Biochemist: A tryptophan stands out on this largely helical site, near a tyrosine and a stretch of methionine, leucine and phenylalanine. What are the proteins?

Structural biologist: The target is a DUF732 domain-containing protein from Frankiaceae: MPASPTADSGDAADTGDAADTSTYVSQFRRQFPDLAEGKTDAQILSDGEADCSDMAASWKMVTPSMGQRYSLGSSTADQAVLYNIALLDMFALCPAR

Biochemist: And the starting design is this minibinder: MSISREELMRRLFVLADRILEENEKGKGLSKKTRARIEFMIREIEKYLEENNGDDPYIQFYLEVLRNHLA

Predicted structure:
Amino acid sequence: MPASPTADSGDAADTGDAADTSTYVSQFRRQFPDLAEGKTDAQILSDGEADCSDMAASWKMVTPSMGQRYSLGSSTADQAVLYNIALLDMFALCPAR
Amino acid sequence: MSISREELMRRLFVLADRILEENEKGKGLSKKTRARIEFMIREIEKYLEENNGDDPYIQFYLEVLRNHLA
């Protein structure tokens, strides 16, 4: 029923139930335009949420898993990008642990 | 004695916000921000030593911060 007020799903929301996903996506597109190319907002969010799950599960597997997810390798430049994505994830998307 | 995990996370949140803001401006990290990163790395190292590195989230944050320094 459409009678519900704005849900907790990223509308300029009055609730803090979810992370501010519109801010996360906007920042991701600005900071990582090459990685954002061709991705929908939902794909960007899903990848970020998977990053958050990796961080909660096993820190040693986070960058290998993210590398696979974002098609980035082990070069210094690629790793710097992965760490910047992780920083954005932790700031704007992942819940506090 | 290290700071609590809760306080460490609060400081990390503030530092992350600053790093992201400076990255977006494109001028690289200011000397003040780099010093804050260095200080935070030492605080995280103390925390991990007292906890036998048994904190995967904080351990990954340490890697993230170290990567932001040259």

Structural biologist: Yes, its first and third helices face the site. All structures and binding effects here are computed, not measured, and may be mistaken.

Biochemist: What happens when the binder takes A16N/E24Q/F60L?

Structural biologist: Ala16 touches target Leu87 and Phe91, Glu24 salt-bridges target Arg30, and Phe60 nestles among target Met55, Trp59, Tyr83 and Met90. Predicted affinity is much lower, with no reliable pose. Three contact points change together, so the cause is unclear.

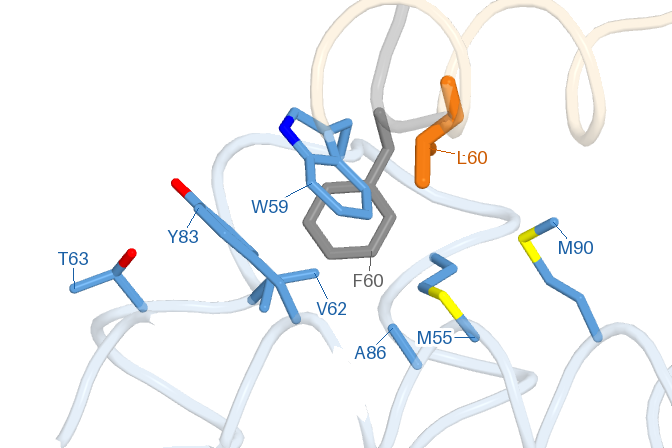
F60L near target Met55, Trp59 and Tyr83, with the old side chain gray, the new one orange and target residues blue. In every panel, a dashed line is a polar contact in that particular model; the text counts only contacts that most of the models share.

Biochemist: And R5Q/E24D?

Structural biologist: Arg5 hydrogen-bonds to the backbone of target Arg97, and Glu24 pairs with target Arg30. The calculation strongly disfavors this step and finds no convincing placement. Shorter side chains may reach their partners less easily.

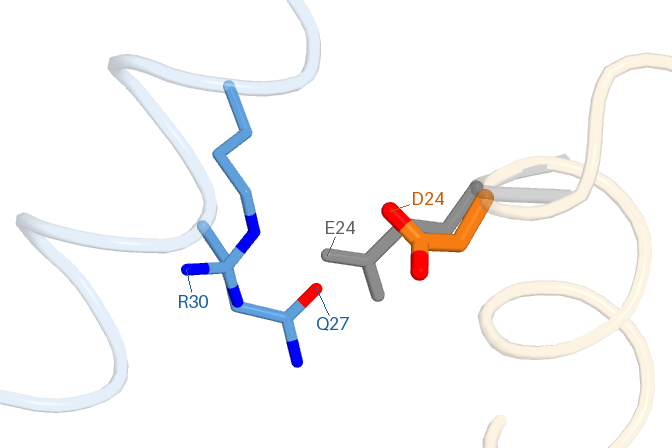
E24D laid onto the parent pose, near target Gln27 and Arg30.

Biochemist: What about L20V/N67E?

Structural biologist: Leu20 lies against target Leu87, Leu88 and Phe91, and Asn67 against target Tyr83. Binding is predicted to weaken greatly, and the pose is uncertain. Valine may underfill the hydrophobic patch, or glutamate may suit the ring poorly.

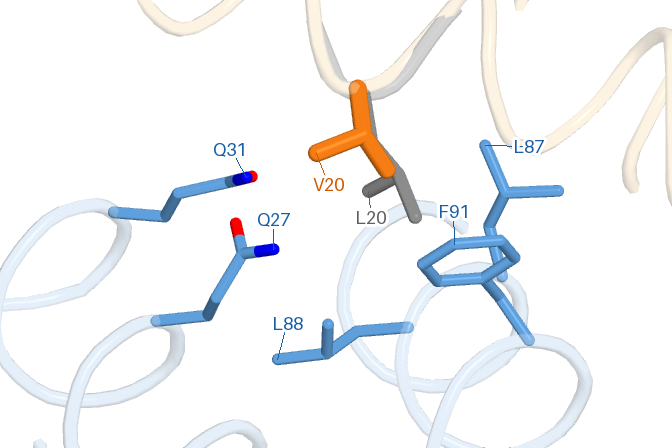
L20V laid onto the parent pose, near target Leu87, Leu88 and Phe91.

Biochemist: How does E63D/N67I fare?

Structural biologist: Both original residues touch target Tyr83, and Glu63 hydrogen-bonds to it. The variant is far inferior by the score, without a dependable pose. Aspartate might be too short for that bond, though isoleucine could also be responsible.

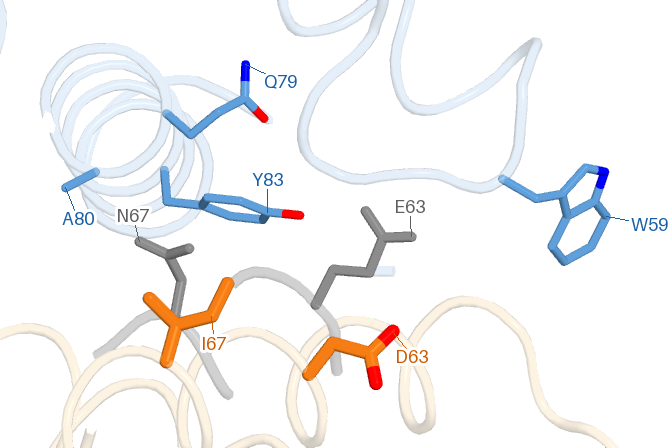
E63D/N67I near target Trp59, Ala80 and Tyr83.

Biochemist: And F13L/E24Q?

Structural biologist: Phe13 grazes target Phe91, while Glu24 has its salt bridge. Predicted affinity is about unchanged, so the parent sequence stays. Leu13 meets target Met90 and Phe91, and Gln24 hydrogen-bonds to target Arg30, suggesting that a neutral partner can serve there.

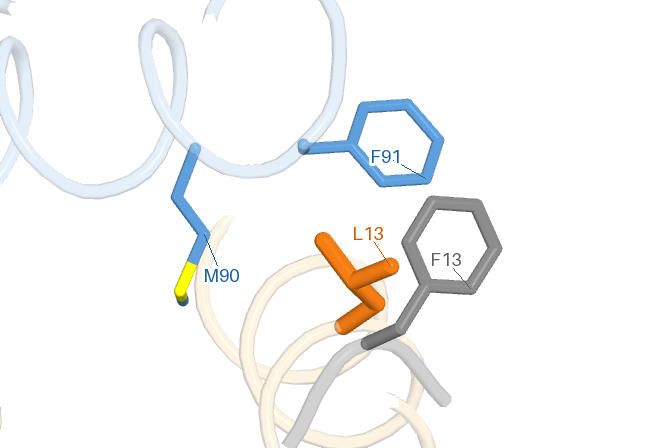
F13L beside target Met90 and Phe91.

Biochemist: What does D17G/H68Q do?

Structural biologist: Asp17 rests on target Phe91. His68 touches target Tyr83 and Leu87 and hydrogen-bonds to target Asn84. The pair is predicted to boost binding greatly and becomes the parent sequence. Gly17 hardly reaches the ring, and Gln68 keeps just the hydrogen bond. Removing a carboxylate from a hydrophobic surface may help, but neither mutation is tested alone.

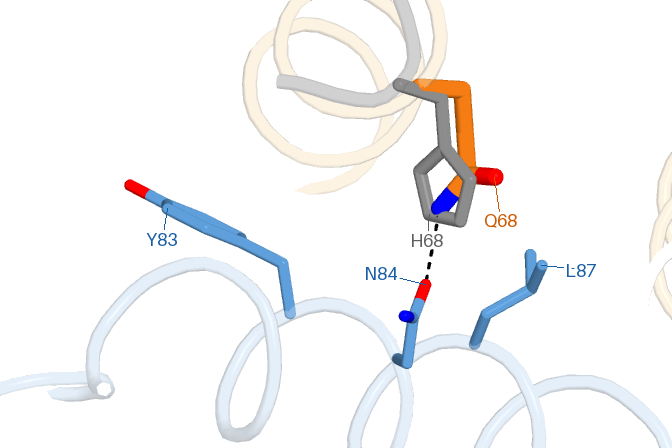
H68Q near target Tyr83, Asn84 and Leu87.

Biochemist: From there, F13R/P56N/N67F?

Structural biologist: Phe13 now sits on target Phe91, Pro56 skims target Met55 and Trp59, and Asn67 touches target Tyr83. The calculation favors this step, and all three carry forward. Arg13 hydrogen-bonds to the target backbone at Phe91 and Cys94, and Asn56 does so at Ala56, Ala57 and Trp59. Phe67 covers target Gln79, Ala80 and Tyr83. New backbone bonds and broader packing plausibly share the credit.

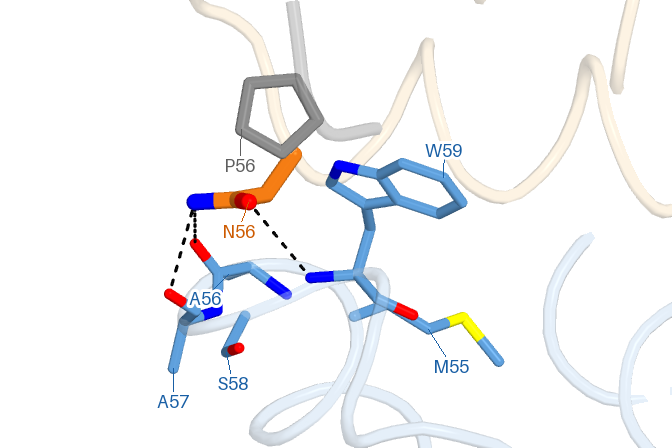
P56N beside target Ala56, Ala57, Ser58 and Trp59.

Biochemist: What about Y61R/F67L?

Structural biologist: Tyr61 contacts target Met55, Ala86 and Met90, with hydrogen bonds to the backbone of the latter two. Phe67 spans target Gln79, Ala80 and Tyr83. Predicted affinity is lower. Arg61 keeps target Met90 and bonds to the backbone of target Cys94, while Leu67 retains only target Tyr83. Losing the rings probably costs packing.

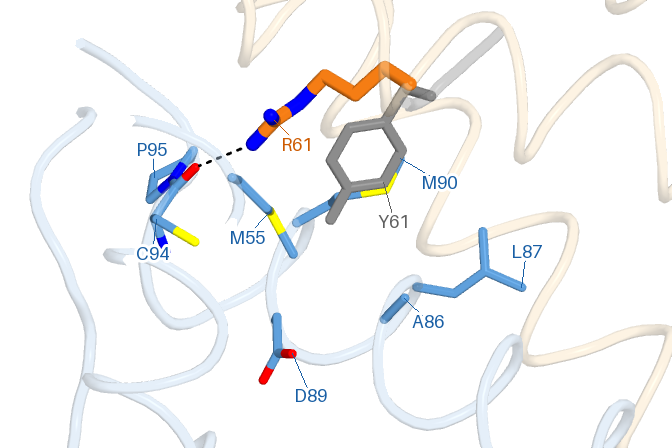
Y61R near target Met55, Ala86, Met90 and Cys94.

Biochemist: And A16Q/Y61L?

Structural biologist: Ala16 sits against target Leu87 and Met90, and Tyr61 has that same packing and backbone bonding. This is predicted to diminish binding sharply, and no trustworthy pose emerges. Glutamine may crowd the interface, and leucine lacks tyrosine's hydroxyl.

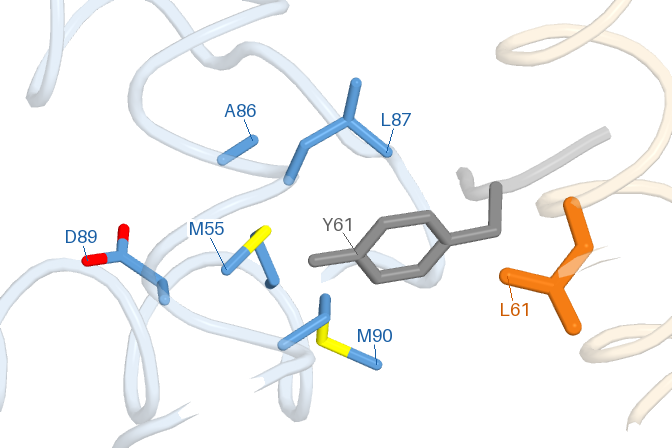
Y61L near target Met55, Ala86 and Met90.

Biochemist: How about L12F/E24D/F60I?

Structural biologist: Leu12 touches target Met90, Glu24 pairs with target Arg30, and Phe60 contacts target Met55, Trp59, Val62, Tyr83 and Ala86. The result is inferior by the score. Phe12 adds target Leu87, and Asp24 keeps the salt bridge, so aspartate can reach after all. Ile60 gains target Met90 but loses Val62, Tyr83 and Ala86, perhaps because its branched shape fits poorly.

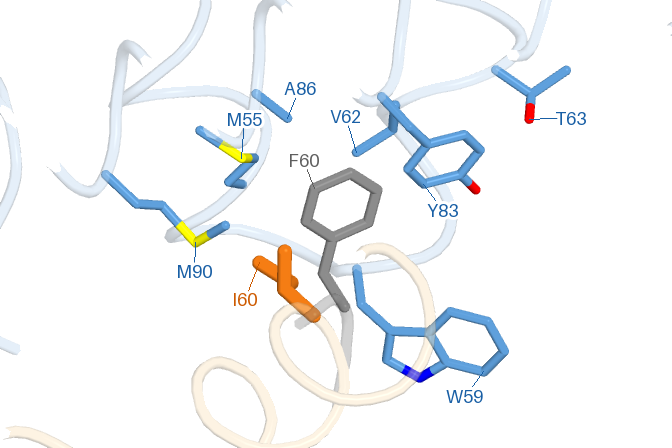
F60I among target Met55, Trp59, Val62, Tyr83 and Met90.

Biochemist: What follows from Y57R/F60M?

Structural biologist: Tyr57 lies against target Met55, Met90 and Cys94, and Phe60 occupies the same pocket as before. Binding is predicted to strengthen, and both mutations join the parent sequence. Arg57 keeps a backbone-to-backbone bond with target Met55, touches target Pro95 and hydrogen-bonds to the target backbone at Cys52 and Arg97. Met60 holds target Met55, Val62 and Tyr83. Arginine's reach and methionine's flexibility may both contribute.

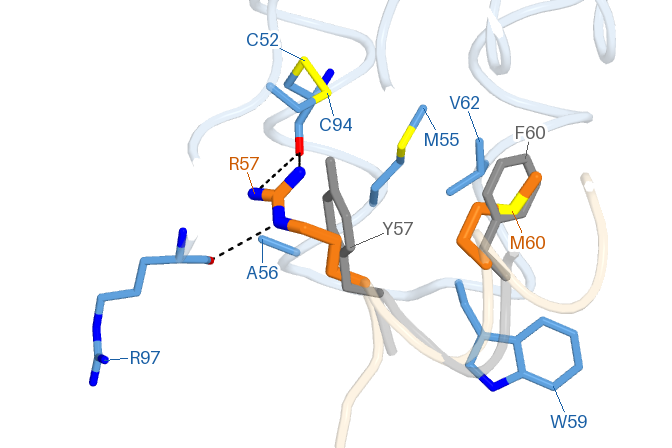
Y57R/F60M near target Cys52, Met55, Val62 and Arg97.

Biochemist: And R5Y/M60R/E63M?

Structural biologist: Arg5 only brushes target Ala96 and Arg97, Met60 sits in its pocket, and Glu63 now leans on target Trp59. The calculation heavily disfavors the change. The binder shifts, Tyr5 finds no stable partner, and Met63 touches target Trp59, Val62 and Tyr83. Arg60 bonds to the backbone of target Met55 but leaves Val62 and Tyr83, perhaps because a charge suits that pocket badly.

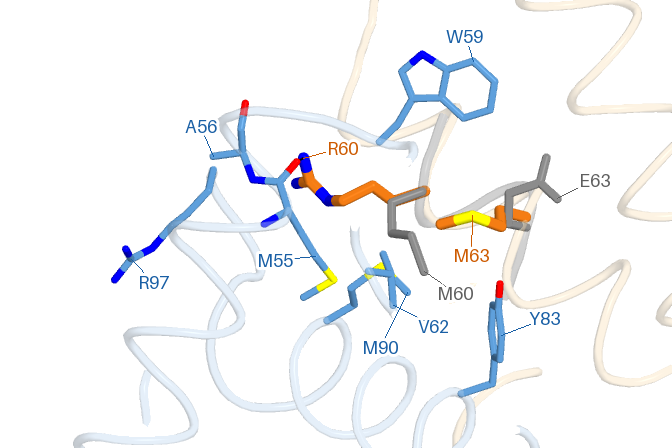
M60R/E63M near target Met55, Trp59, Val62 and Tyr83.

Biochemist: What about N56D/Q59D?

Structural biologist: Asn56 bonds to the target backbone at Ala56, Ala57 and Trp59, and Gln59 rests on that tryptophan. Predicted affinity is far lower. The pose moves, Asp56 merely touches target Trp59, and Asp59 makes no lasting contact. Aspartate cannot donate hydrogen bonds to backbone carbonyls as asparagine can, which may explain much of the loss.

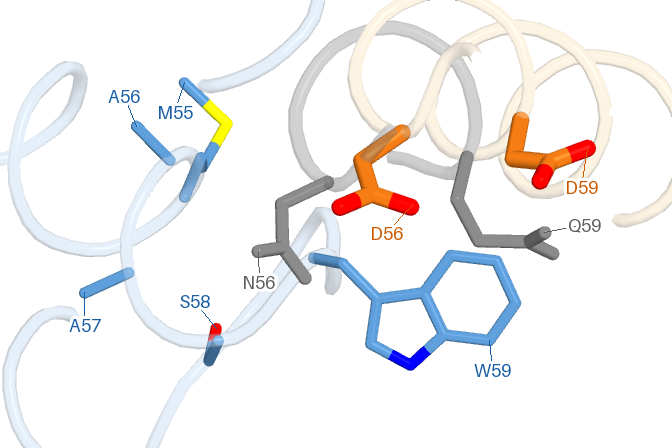
N56D/Q59D beside target Ala56, Ala57 and Trp59.

Biochemist: And A16D/E63S?

Structural biologist: Ala16 now meets target Met90 and Phe91, and Glu63 touches target Trp59. A large weakening of binding is predicted, with no credible pose. Burying aspartate against hydrophobic side chains is probably costly, and serine may fall short of the tryptophan.

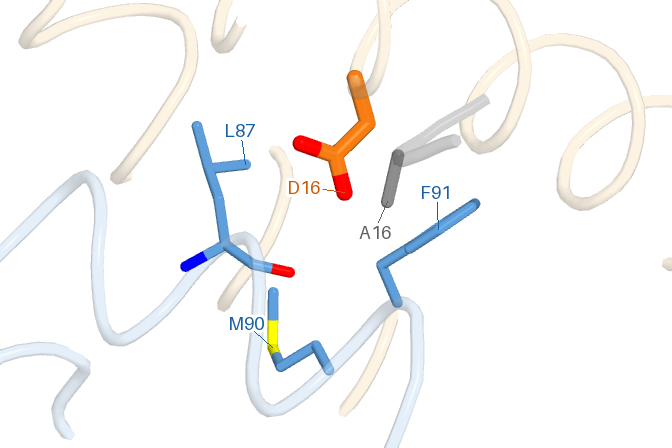
A16D near target Leu87, Met90 and Phe91.

Biochemist: How does R13M/Q59M compare?

Structural biologist: Arg13 lies on target Phe91 and bonds to the target backbone there and at Gly16, while Gln59 touches target Trp59. This step is predicted to diminish binding. Met13 contacts target Phe91 and Pro95, and Met59 keeps the tryptophan. Packing survives, so the lost hydrogen bonds are the likelier cause.

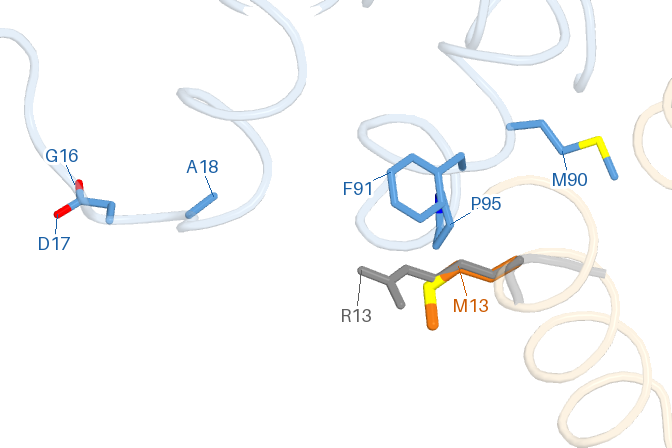
R13M near target Gly16, Phe91 and Pro95.

Biochemist: What about I19V/F67M/Q68L?

Structural biologist: Ile19 touches target Leu87, Phe67 covers target Ala80 and Tyr83, and Gln68 bonds to target Asn84. By the score this is far inferior, and its placement is unresolved. Reduced packing and a missing polar partner could both matter.

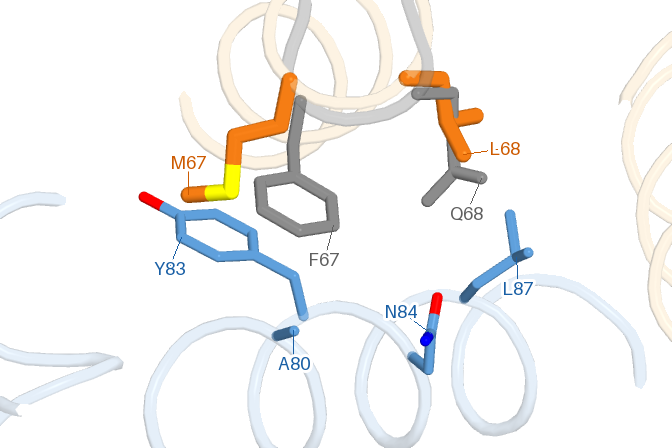
F67M/Q68L laid onto the parent pose, near target Ala80, Tyr83 and Asn84.

Biochemist: And A16I/M60I?

Structural biologist: Ala16 adjoins target Met90 and Phe91, and Met60 contacts target Met55, Val62 and Tyr83. The pair is strongly disfavored by the calculation. Ile16 trades target Met90 for Leu87, and Ile60 again misses target Val62 and Tyr83. Both stay hydrophobic, so shape is the likely problem.

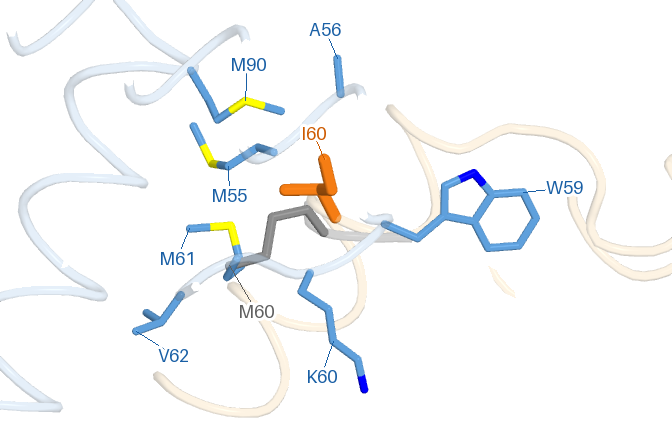
M60I near target Met55, Trp59, Val62 and Met90.

Biochemist: What does R13K/R57Y/F67N do?

Structural biologist: Arg13 bonds to the target backbone at Gly16 and Phe91, Arg57 does so at Cys52 and Arg97, and Phe67 covers target Ala80 and Tyr83. Predicted affinity is much lower. Lys13 and Tyr57 still touch the target but lose those bonds, and Asn67 keeps only target Tyr83. Positive charge alone seems insufficient at binder position 13.

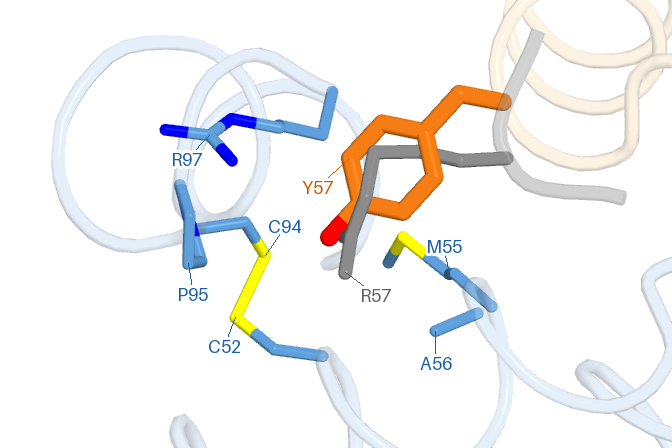
R57Y near target Cys52, Met55, Cys94 and Arg97.

Biochemist: Which design is best overall?

Structural biologist: The one carrying F13R/D17G/P56N/Y57R/F60M/N67F/H68Q, which has a confidently modelled interface and far higher predicted affinity than the start: MSISREELMRRLRVLAGRILEENEKGKGLSKKTRARIEFMIREIEKYLEENNGDDNRIQMYLEVLRFQLA

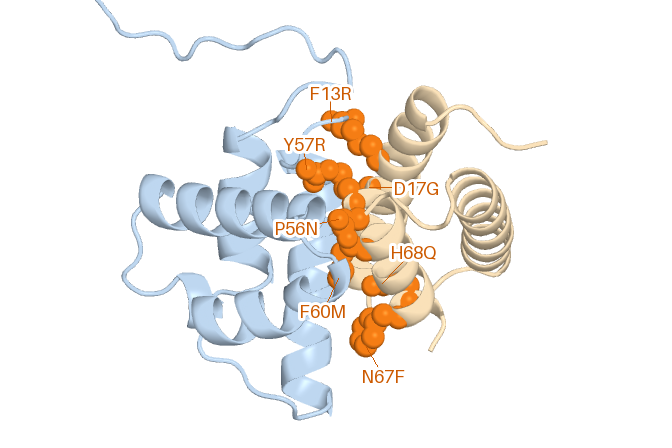
The whole final complex, with the target pale blue, the binder pale orange and side chains that differ from the start as orange spheres.

Biochemist: So what does this target want from a binder?

Structural biologist: The predictions favor a hydrophobic center bordered by hydrogen bonds, though mutations come in groups and individual roles are inferred. On the binder's first helix, small Ala16 with Leu12, Ile19 and Leu20 covers target Leu87, Leu88, Met90 and Phe91, with glycine at 17. On the third, Met60 fits among target Met55, Val62 and Tyr83, Tyr61 meets target Met55 and Met90, and aromatic Phe67 covers target Ala80 and Tyr83.

Around these, the predictions favor donors to the target backbone: Arg13, Asn56 and Arg57. Binder Gln68 pairs with target Asn84, and Glu24 with target Arg30, where glutamine also seems tolerated. They argue against anything larger than alanine at binder position 16, branched or charged side chains at 60, aspartates at 56 and 59, and giving up the rings at 61 and 67.